Substitutions in a minibinder directed at a bacterial DUF4097 domain-containing protein

The target is a bacterial DUF4097 domain-containing protein with the sequence: MGLTRPPPTTPSSRSPPTARRAGRTDEHTLVTLVTKEPTVQHTFETPGPTSLFVEIGSGDVAVRADQESGVHVEVLGEHADDVTVEQRGDRIVVIAPQRNSFFGRSGDLDVRITCPHDSDLATQLGSADLVATGVLGGVSLKAGSGDVDLEAANGDSRIETGSGDIQLGLVAGDLRVKAGSGDVTVRELGGSATISTGSGDVDIDHASGDVQAKTGSGDLHVRRPEGDVVLSTASGDLTVDVMGAGQLAAKNVSGDIRVGVVGGLPVWTDVTTLTGSVSSTLAGAGQPAEGDPYLELHAKTVSGDIYLEQR

The starting minibinder has the sequence: GVKLTEPTLRQWNGEEEPPNVEIIEMSEQEIVEWFLADDEYDEEEDEEDIEAYNNAVREATRKIVEKIKAQ

Computed backbone of the complex, before any changes:
């Protein structure tokens, strides 16, 4: 468990000192006492969205961005009272000291923040999960390991992780993701995205801007892009469910490429496989008249099949 | 090098030409160069990430070439 987690449980107001099993069998035994980790709380008056910075070595971070004003920070953990929580100008910072080297077990910190919607969030985490609910503004996240789950961001987002899965609900601005390993999912992208992973799958449901995604190993799937699309993997399948006018470039060394195309659209196809087959069921739409929209579709694979399908 | 069957389709949709198929011979390095030739420079991508991706391409290509030679 290293990751993380404990939670605690909840307590009554005054913490008993040690968690233990509450007993029923024997009257002097055993109550499981709820032992709370030390808790540090801070409240800041803010008139509206703020800028948050969280730097911890290990543990968990939870942010709720759903208020009109005010910031509340709660830090739990054996060393919670060593954490700096303060307002520096228009930023609120939560900074754990440089790690003590292990000793162990007890360096985990759980950071819980409530803040106004549209607040900006920046993190620098070693080994921690991050969950953000509500609507943030701009987001800049760095983590060594741990999962990232972000419900919504109204500004731009930049996420860099070594390992762990990244799940993004809505990113209204531009998105940049760099991950060593793990899957990346995005439900709704209002701007453009650049996503690069060493290994893992990338899945985007809807994108209003351009999408560029690259992985060394894993599948890339974009369901409904509205802008241009560039997909590249060394090993894995590439799929675009419904492509309209614009440009699509897809390439892999090992794997299939499957592209669906809206009906009635002229498509320039430029596809090549070095060892597999090319299959197209696109209906004829002729060459476009000058100024009419069309799809320019480039696909290549070394070992795999290419399927162009009418939608 | 290895011999490859290269289906290619370059046309507007609805022109109903079958894919053009040629037998060509390429070395492992030539396949990698062909694959990477249309990559574009990204100013924000650092050199380690570019090299890691290029190495994944080289390894995947090597496996394909080995598989073809073993047939």
């Amino acid at each position: 468990m290293g990751l993380t987690r404990p939670p605690p449980t909840t307590p009554s107001s005054r913490s008993p000192p040690t968690a233990r099993r509450a007993g029923r069998t024997d009257e002097h035994t055993l109550v499981t006492l709820v032992t709370k980790e030390p808790t540090v709380q801070h409240t800041f008056e803010t008139p509206g969205p703020t800028s948050l910075f969280v730097e911890i070595g290990s543990g968990d971070v939870a942010v709720r961005a759903d208020q009109e004003s005010g910031v509340h920070v709660e830090v739990l953990g054996e060393h919670a009272d060593d954490v700096t929580v303060e307002q520096r100008g228009d930023r609120i910072v939560v900074i754990a000291p440089q790690r003590n080297s292990f000793f162990g077990r007890s360096g985990d910190l759980d950071v819980r923040i409530t803040c106004p919607h549209d607040s900006d969030l920046a993190t620098q985490l070693g080994s921690a999960d991050l969950v953000a609910t509500g609507v943030l503004g701009g987001v800049s996240l760095k983590a060594g390991s741990g999962d990232v789950d972000l419900e919504a961001a109204n500004g731009d987002s930049r996420i860099e992780t070594g390992s762990g899965d990244i799940q993004l609900g809505l990113v209204a601005g531009d998105l940049r993701v760099k991950a060593g390993s793990g899957d990346v999912t995005v439900r709704e992208l209002g701007g453009s995205a650049t996503i690069s992973t060493g290994s893992g799958d990338v899945d985007i449901d809807h994108a209003s801007g351009d999408v560029q995604a690259k992985t060394g190993s894993g599948d890339l799937h974009v369901r409904r892009p509205e802008g241009d699309v560039v997909l590249s993997t060394a090993s894995g399948d590439l799929t675009v469910d419904v492509m309209g006018a614009g440009q699509l470039a897809a390439k892999n060394v090992s794997g299939d490429i499957r592209v669906g195309v809206v009906g009635g659209l002229p498509v320039w196809t430029d596809v090549t496989t070095l060892t597999g087959s090319v299959s197209s069921t696109l209906a004829g739409a002729g060459q476009p008249a000058e100024g009419d929209p069309y799809l320019e579709l480039h696909a290549k694979t070394v070992s795999g099949d290419i399927y162009l399908e009418q939608r | 090098g290895v011999k490859l069957t290269e289906p290619t389709l370059r046309q507007w949709n609805g022109e109903e030409e079958p894919p053009n198929v040629e037998i060509i011979e390429m070395s492992e390095q030539e396949i990698v160069e062909w694959f990477l030739a249309d990559d574009e420079y990204d100013e924000e991508e650092d050199e380690e990430d570019i090299e890691a991706y290029n190495n994944a391409v080289r390894e995947a290509t090597r496996k394909i070439v080995e598989k073809i030679k073993a047939q």

All structures and changes in binding described here are predictions of a computational model, not measurements.

1. The first step makes the binder substitutions E6D, E45D and A56M, and the predicted effect is neutral, so the starting design remains the parent sequence. The shorter D6 only grazes target T272 and L274, against which E6 rests, while D45 trades a salt bridge with target K214 for one with R176. In the binder's second helix, M56 reaches target S217 as well as G216, with no net gain for the set.

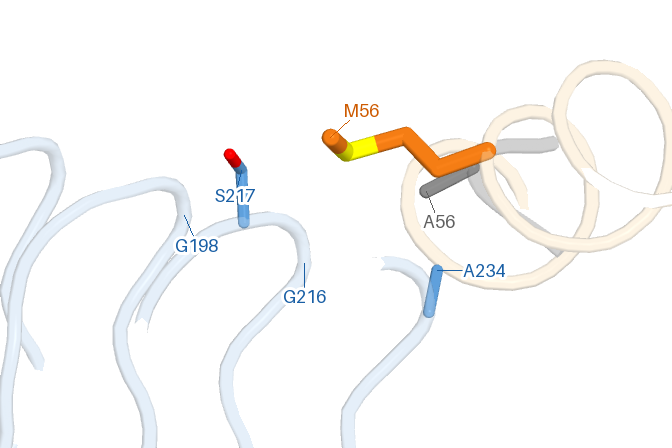
A56M near target G198, G216, S217 and A234, with the old side chain in gray, the new one in orange and target residues in blue. Only one of the repeated predictions is pictured each time, with dashes for its possible hydrogen bonds; the text goes by what most predictions agree on, which may be fewer bonds.

2. Together, L4F, E6P and E44D are predicted to be harmless, but bring no advantage and are not kept. In the binder's first strand, the larger F4 covers target T275 as well as L274, whereas P6 retains target L274 and leaves T272. D44 loses the salt bridges to target R158 and R176, which suggests that these are dispensable.

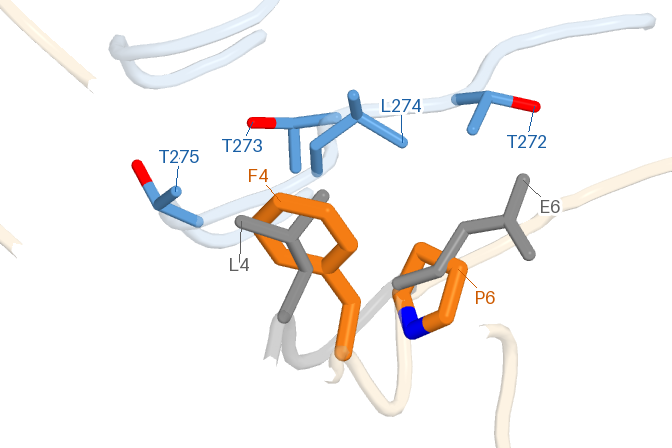
E6P and L4F beside target T272, T273, L274 and T275.

3. The combination E6R, F35M and D39S has a neutral predicted effect and leaves the parent sequence in place. R6 lies against target T272 and L274 as the glutamate does, despite the reversed charge. M35 preserves the phenylalanine's contacts with target K251, N252 and V253 and adds V302. S39 holds target K251 by a hydrogen bond instead of a salt bridge, so a charge at binder position 39 appears unnecessary.

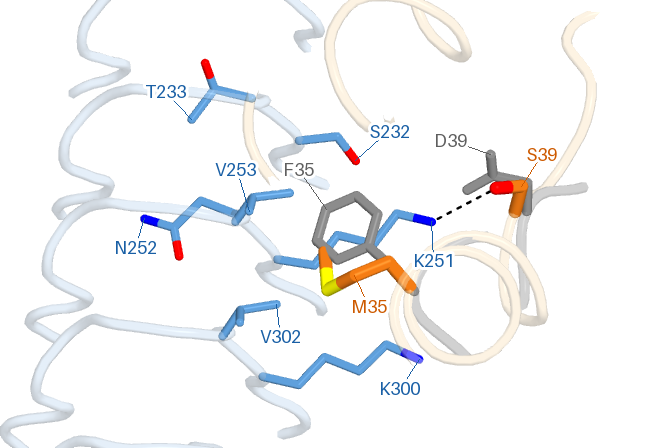
F35M and D39S with target residues including K251, N252, V253 and V302.

4. With D38P and D49S, the predicted effect is strongly negative, and both are discarded. Proline removes the salt bridges from binder D38 to target K251 and K300, and serine removes that from binder D49 to target K178. The links from binder D39 to target K251 and from binder Y53 to target S232 also disappear. Lost charge pairing with the target's lysines is a likely cause, perhaps compounded by proline constraining the loop, but the two substitutions cannot be judged separately.

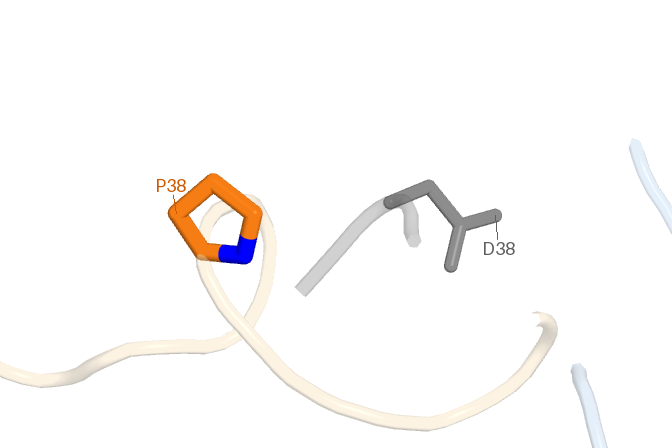
D38P, with the old binder superimposed on the new pose and no target residue near enough to be drawn.

5. The pair M26V and D39E is predicted to be harmful and is dropped. The short valine no longer reaches target L274, which M26 contacts from the binder's second strand. E39 keeps the salt bridge to target K251 and adds one to K214, while binder Y53 loses its hydrogen bond to target S232. Poorer hydrophobic cover of target L274 may contribute, although this step does not isolate it.

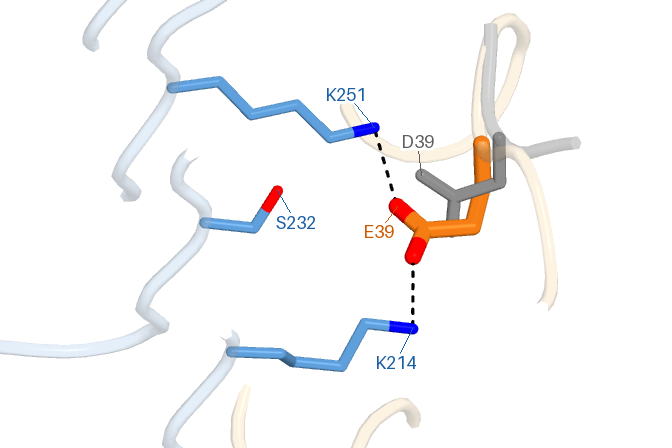
D39E among target K214, S232 and K251.

6. Introducing W12Y, N13V and W34I has a negative predicted effect, so the parent sequence stands. Y12 keeps much of the tryptophan's site but loses target P266 and Y294. V13 retains backbone pairing with target V267 but lacks the asparagine's side-chain hydrogen bonds. I34 makes no lasting contact, whereas W34 spreads across target T272, L274, K300 and V302. The loss of broad aromatic surfaces plausibly outweighs the new backbone hydrogen bonds at binder positions 9 and 13.

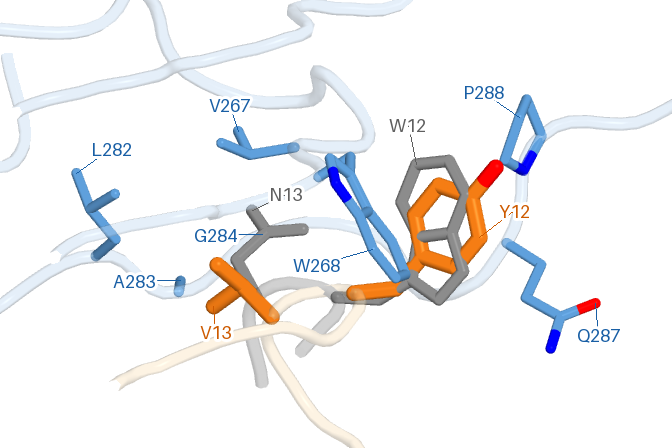
N13V and W12Y with target residues including V267, W268, L282, Q287 and P288.

7. For T5P and E47D the predicted effect is neutral, and neither is retained. Proline has no amide hydrogen to donate, and the backbone hydrogen bond from binder position 5 to target L274 is lost. Binder E6 forms one in its place, however, and P5 settles against target T275, which may compensate. Binder position 47 has no persistent contact with either acid present.

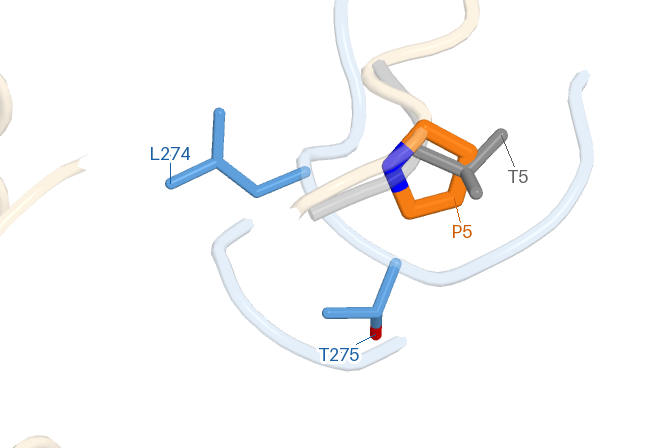
T5P next to target L274 and T275.

8. The substitutions Q11Y and W34M are predicted to be harmful and are set aside. Y11 maintains backbone pairing with target T269 and also leans against it. M34 keeps the backbone hydrogen bond to target K300 but none of the tryptophan's packing, and binder E6 and P7 lose contacts along target T272 to L274. Both this step and step 6 replace W34 and fare worse, which points to a need for its large, flat ring, although neither changes it alone.

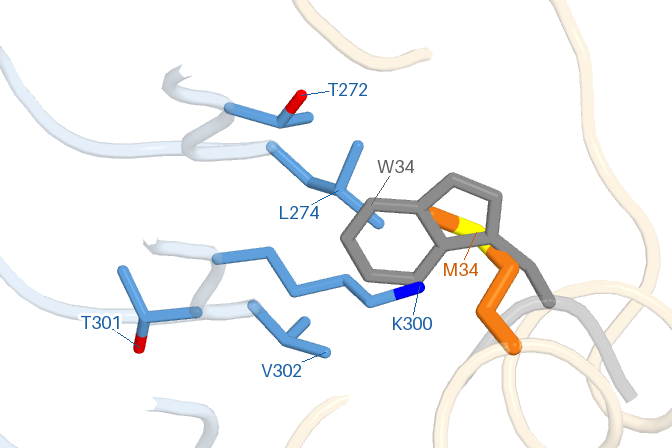
W34M facing target T272, L274, K300, T301 and V302.

9. Combining T5S, F35N and D39E is predicted to be harmless, without displacing the parent sequence. S5 preserves the backbone bond to target L274. N35 exchanges aromatic packing for a hydrogen bond to the backbone of target N252, so a ring seems optional there. The salt bridges of E39 and the loss of the bond from binder Y53 to target S232 recur from step 5, now without a net penalty, making M26V the likelier cause of that earlier decline.

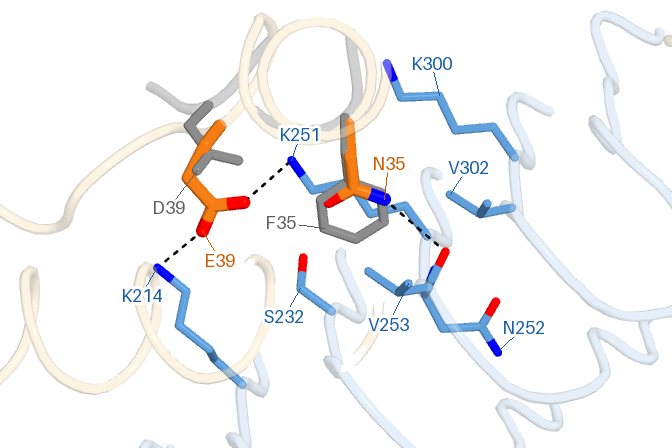
F35N and D39E with target residues including K214, K251, N252 and V253.

10. The predicted effect of Y53V with I68N is negative, and the pair is rejected. Y53 lies along target K214 and T215 and hydrogen-bonds to S232, whereas valine only brushes target A234 and V253. Nearby salt bridges rearrange, and N68 gives up a marginal contact with target T275. Lost reach at binder position 53 is the more visible explanation, though a polar residue at 68 could also unsettle the binder's own fold.

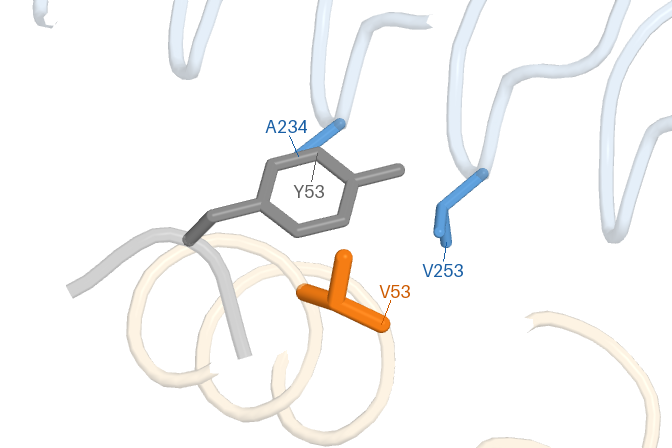
Y53V near target A234 and V253, with the old binder superimposed on the new pose.

11. When E6D, L9A and Q11N are made together, the predicted effect is neutral and the parent sequence is unchanged. D6 again makes only glancing contact, and A9 loses the leucine's packing against target V271 and V278. Yet A9 and N11 still pair through the backbone with target V271 and T269, respectively. This stretch of the binder's strand therefore seems to depend more on its main chain than on side-chain size.

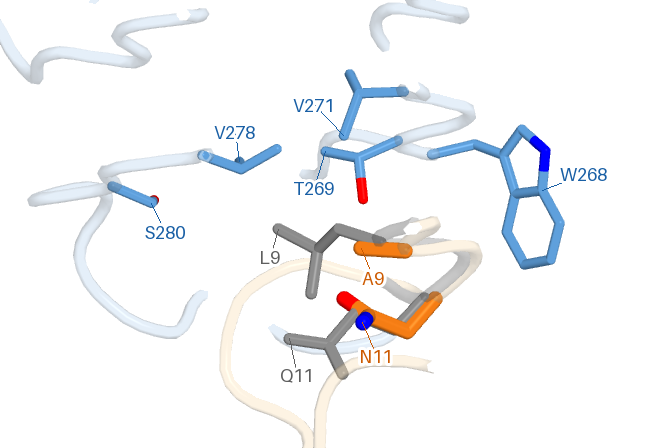
L9A and Q11N alongside target W268, T269, V271, V278 and S280.

12. The set Y53K, A56I and T61I is predicted to be harmless, though not helpful, and is not carried forward. K53 preserves the tyrosine's packing with target K214 and T215 and hydrogen-bonds to target S196 and the backbone of T197. I56 stays on target G216, and I61 sits more closely against target V253 than the threonine does. The contrast with step 10 suggests that a long side chain with a polar tip can serve at binder position 53, although the isoleucines may mask a cost.

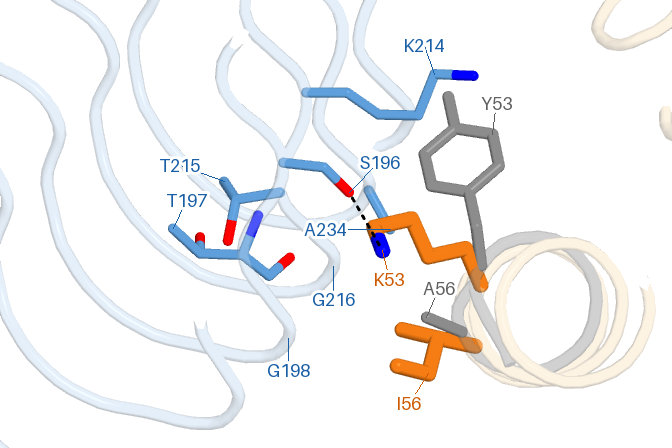
Y53K and A56I with target residues including S196, T197, K214, T215 and G216.

13. With E6K and N13A, the predicted effect is positive, and this variant becomes the parent sequence. K6 rests on target T272 and L274 as before. A13 keeps the backbone pairing with target V267 and contact with L282, but forfeits the side-chain hydrogen bonds to the target backbone. Binder T8 gains a hydrogen bond to target T272, binder R10 meets target W268, and binder W34 extends to target T301. Each of these gains also appears in steps that bring no improvement, so the contacts do not clearly explain the result, and neither substitution can be credited alone.

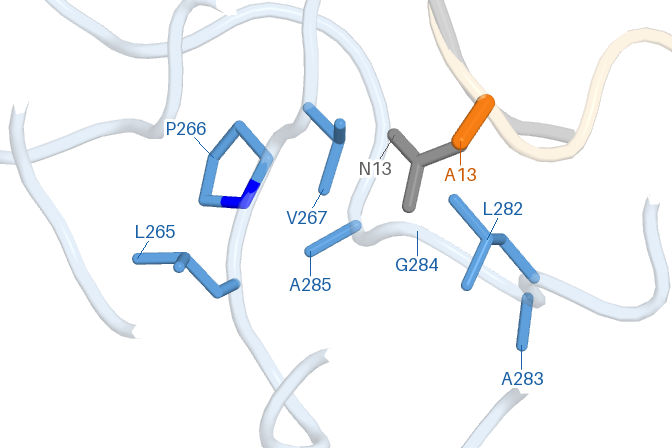
N13A with target residues including L265, P266, V267, L282 and A283.

14. Adding P7T, D39Q and E45D to the new parent sequence is predicted to be helpful, and all three are kept. T7 maintains the backbone bond to target T273 while its packing shifts to target V278, and threonine generally suits a strand better than proline does. Q39 replaces the salt bridge to target K251 with a hydrogen bond, D45 still pairs with target K214, and the backbone of binder F35 gains a bond to target K300. A more regular strand is one possible reason, but no substitution is isolated. Binder M26 also loses target L274 here, so that contact alone is unlikely to explain step 5.

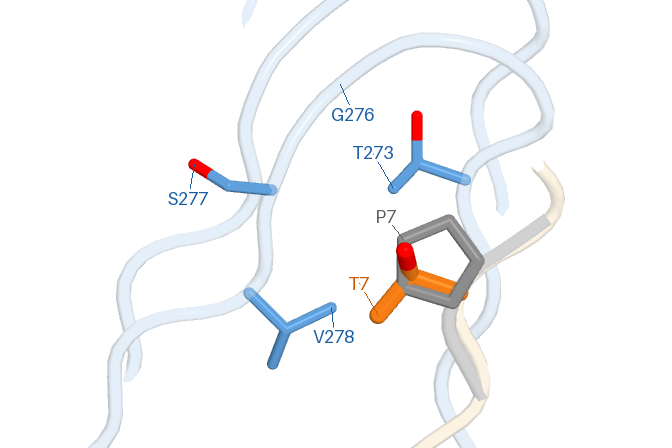
P7T beside target T273, G276, S277 and V278.

The best design overall carries E6K, P7T, N13A, D39Q and E45D. It is predicted to bind far better than the starting design, with a confidently modelled interface, and its sequence is: GVKLTKTTLRQWAGEEEPPNVEIIEMSEQEIVEWFLADQEYDEEDDEEDIEAYNNAVREATRKIVEKIKAQ

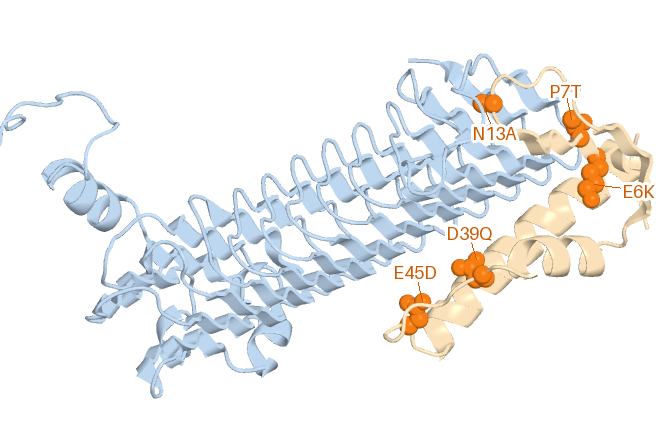
The whole final complex, with the target in pale blue, the binder in pale orange and the side chains that differ from the start as orange spheres.

Against this target, the predictions favor a binder strand, roughly positions 5 to 13, whose backbone pairs with target V267 to L274. Its side chains are fairly tolerant, and the best combination has lysine at 6, threonine at 7 and alanine at 13. They also favor tryptophan at binder position 34, over target T272, L274 and K300 to V302, and less certainly at 12, beside target W268 and P288. Binder position 53 appears to need a long side chain, such as tyrosine or lysine, that reaches target K214 and T215. The nonpolar binder residues V57, A60 and I64 cover target V253, but their importance is untested.

The target's lysines K178, K251 and K300 appear best met by keeping acids at binder positions 38 and 49, whereas a neutral hydrogen-bonding residue suffices at 39, and position 35 accepts varied chemistry. The predictions disfavor removing the acids at 38 and 49 together, at least with proline at 38, as well as shrinking W34 or placing valine at 26 or 53, each inferred from substitutions made in combination.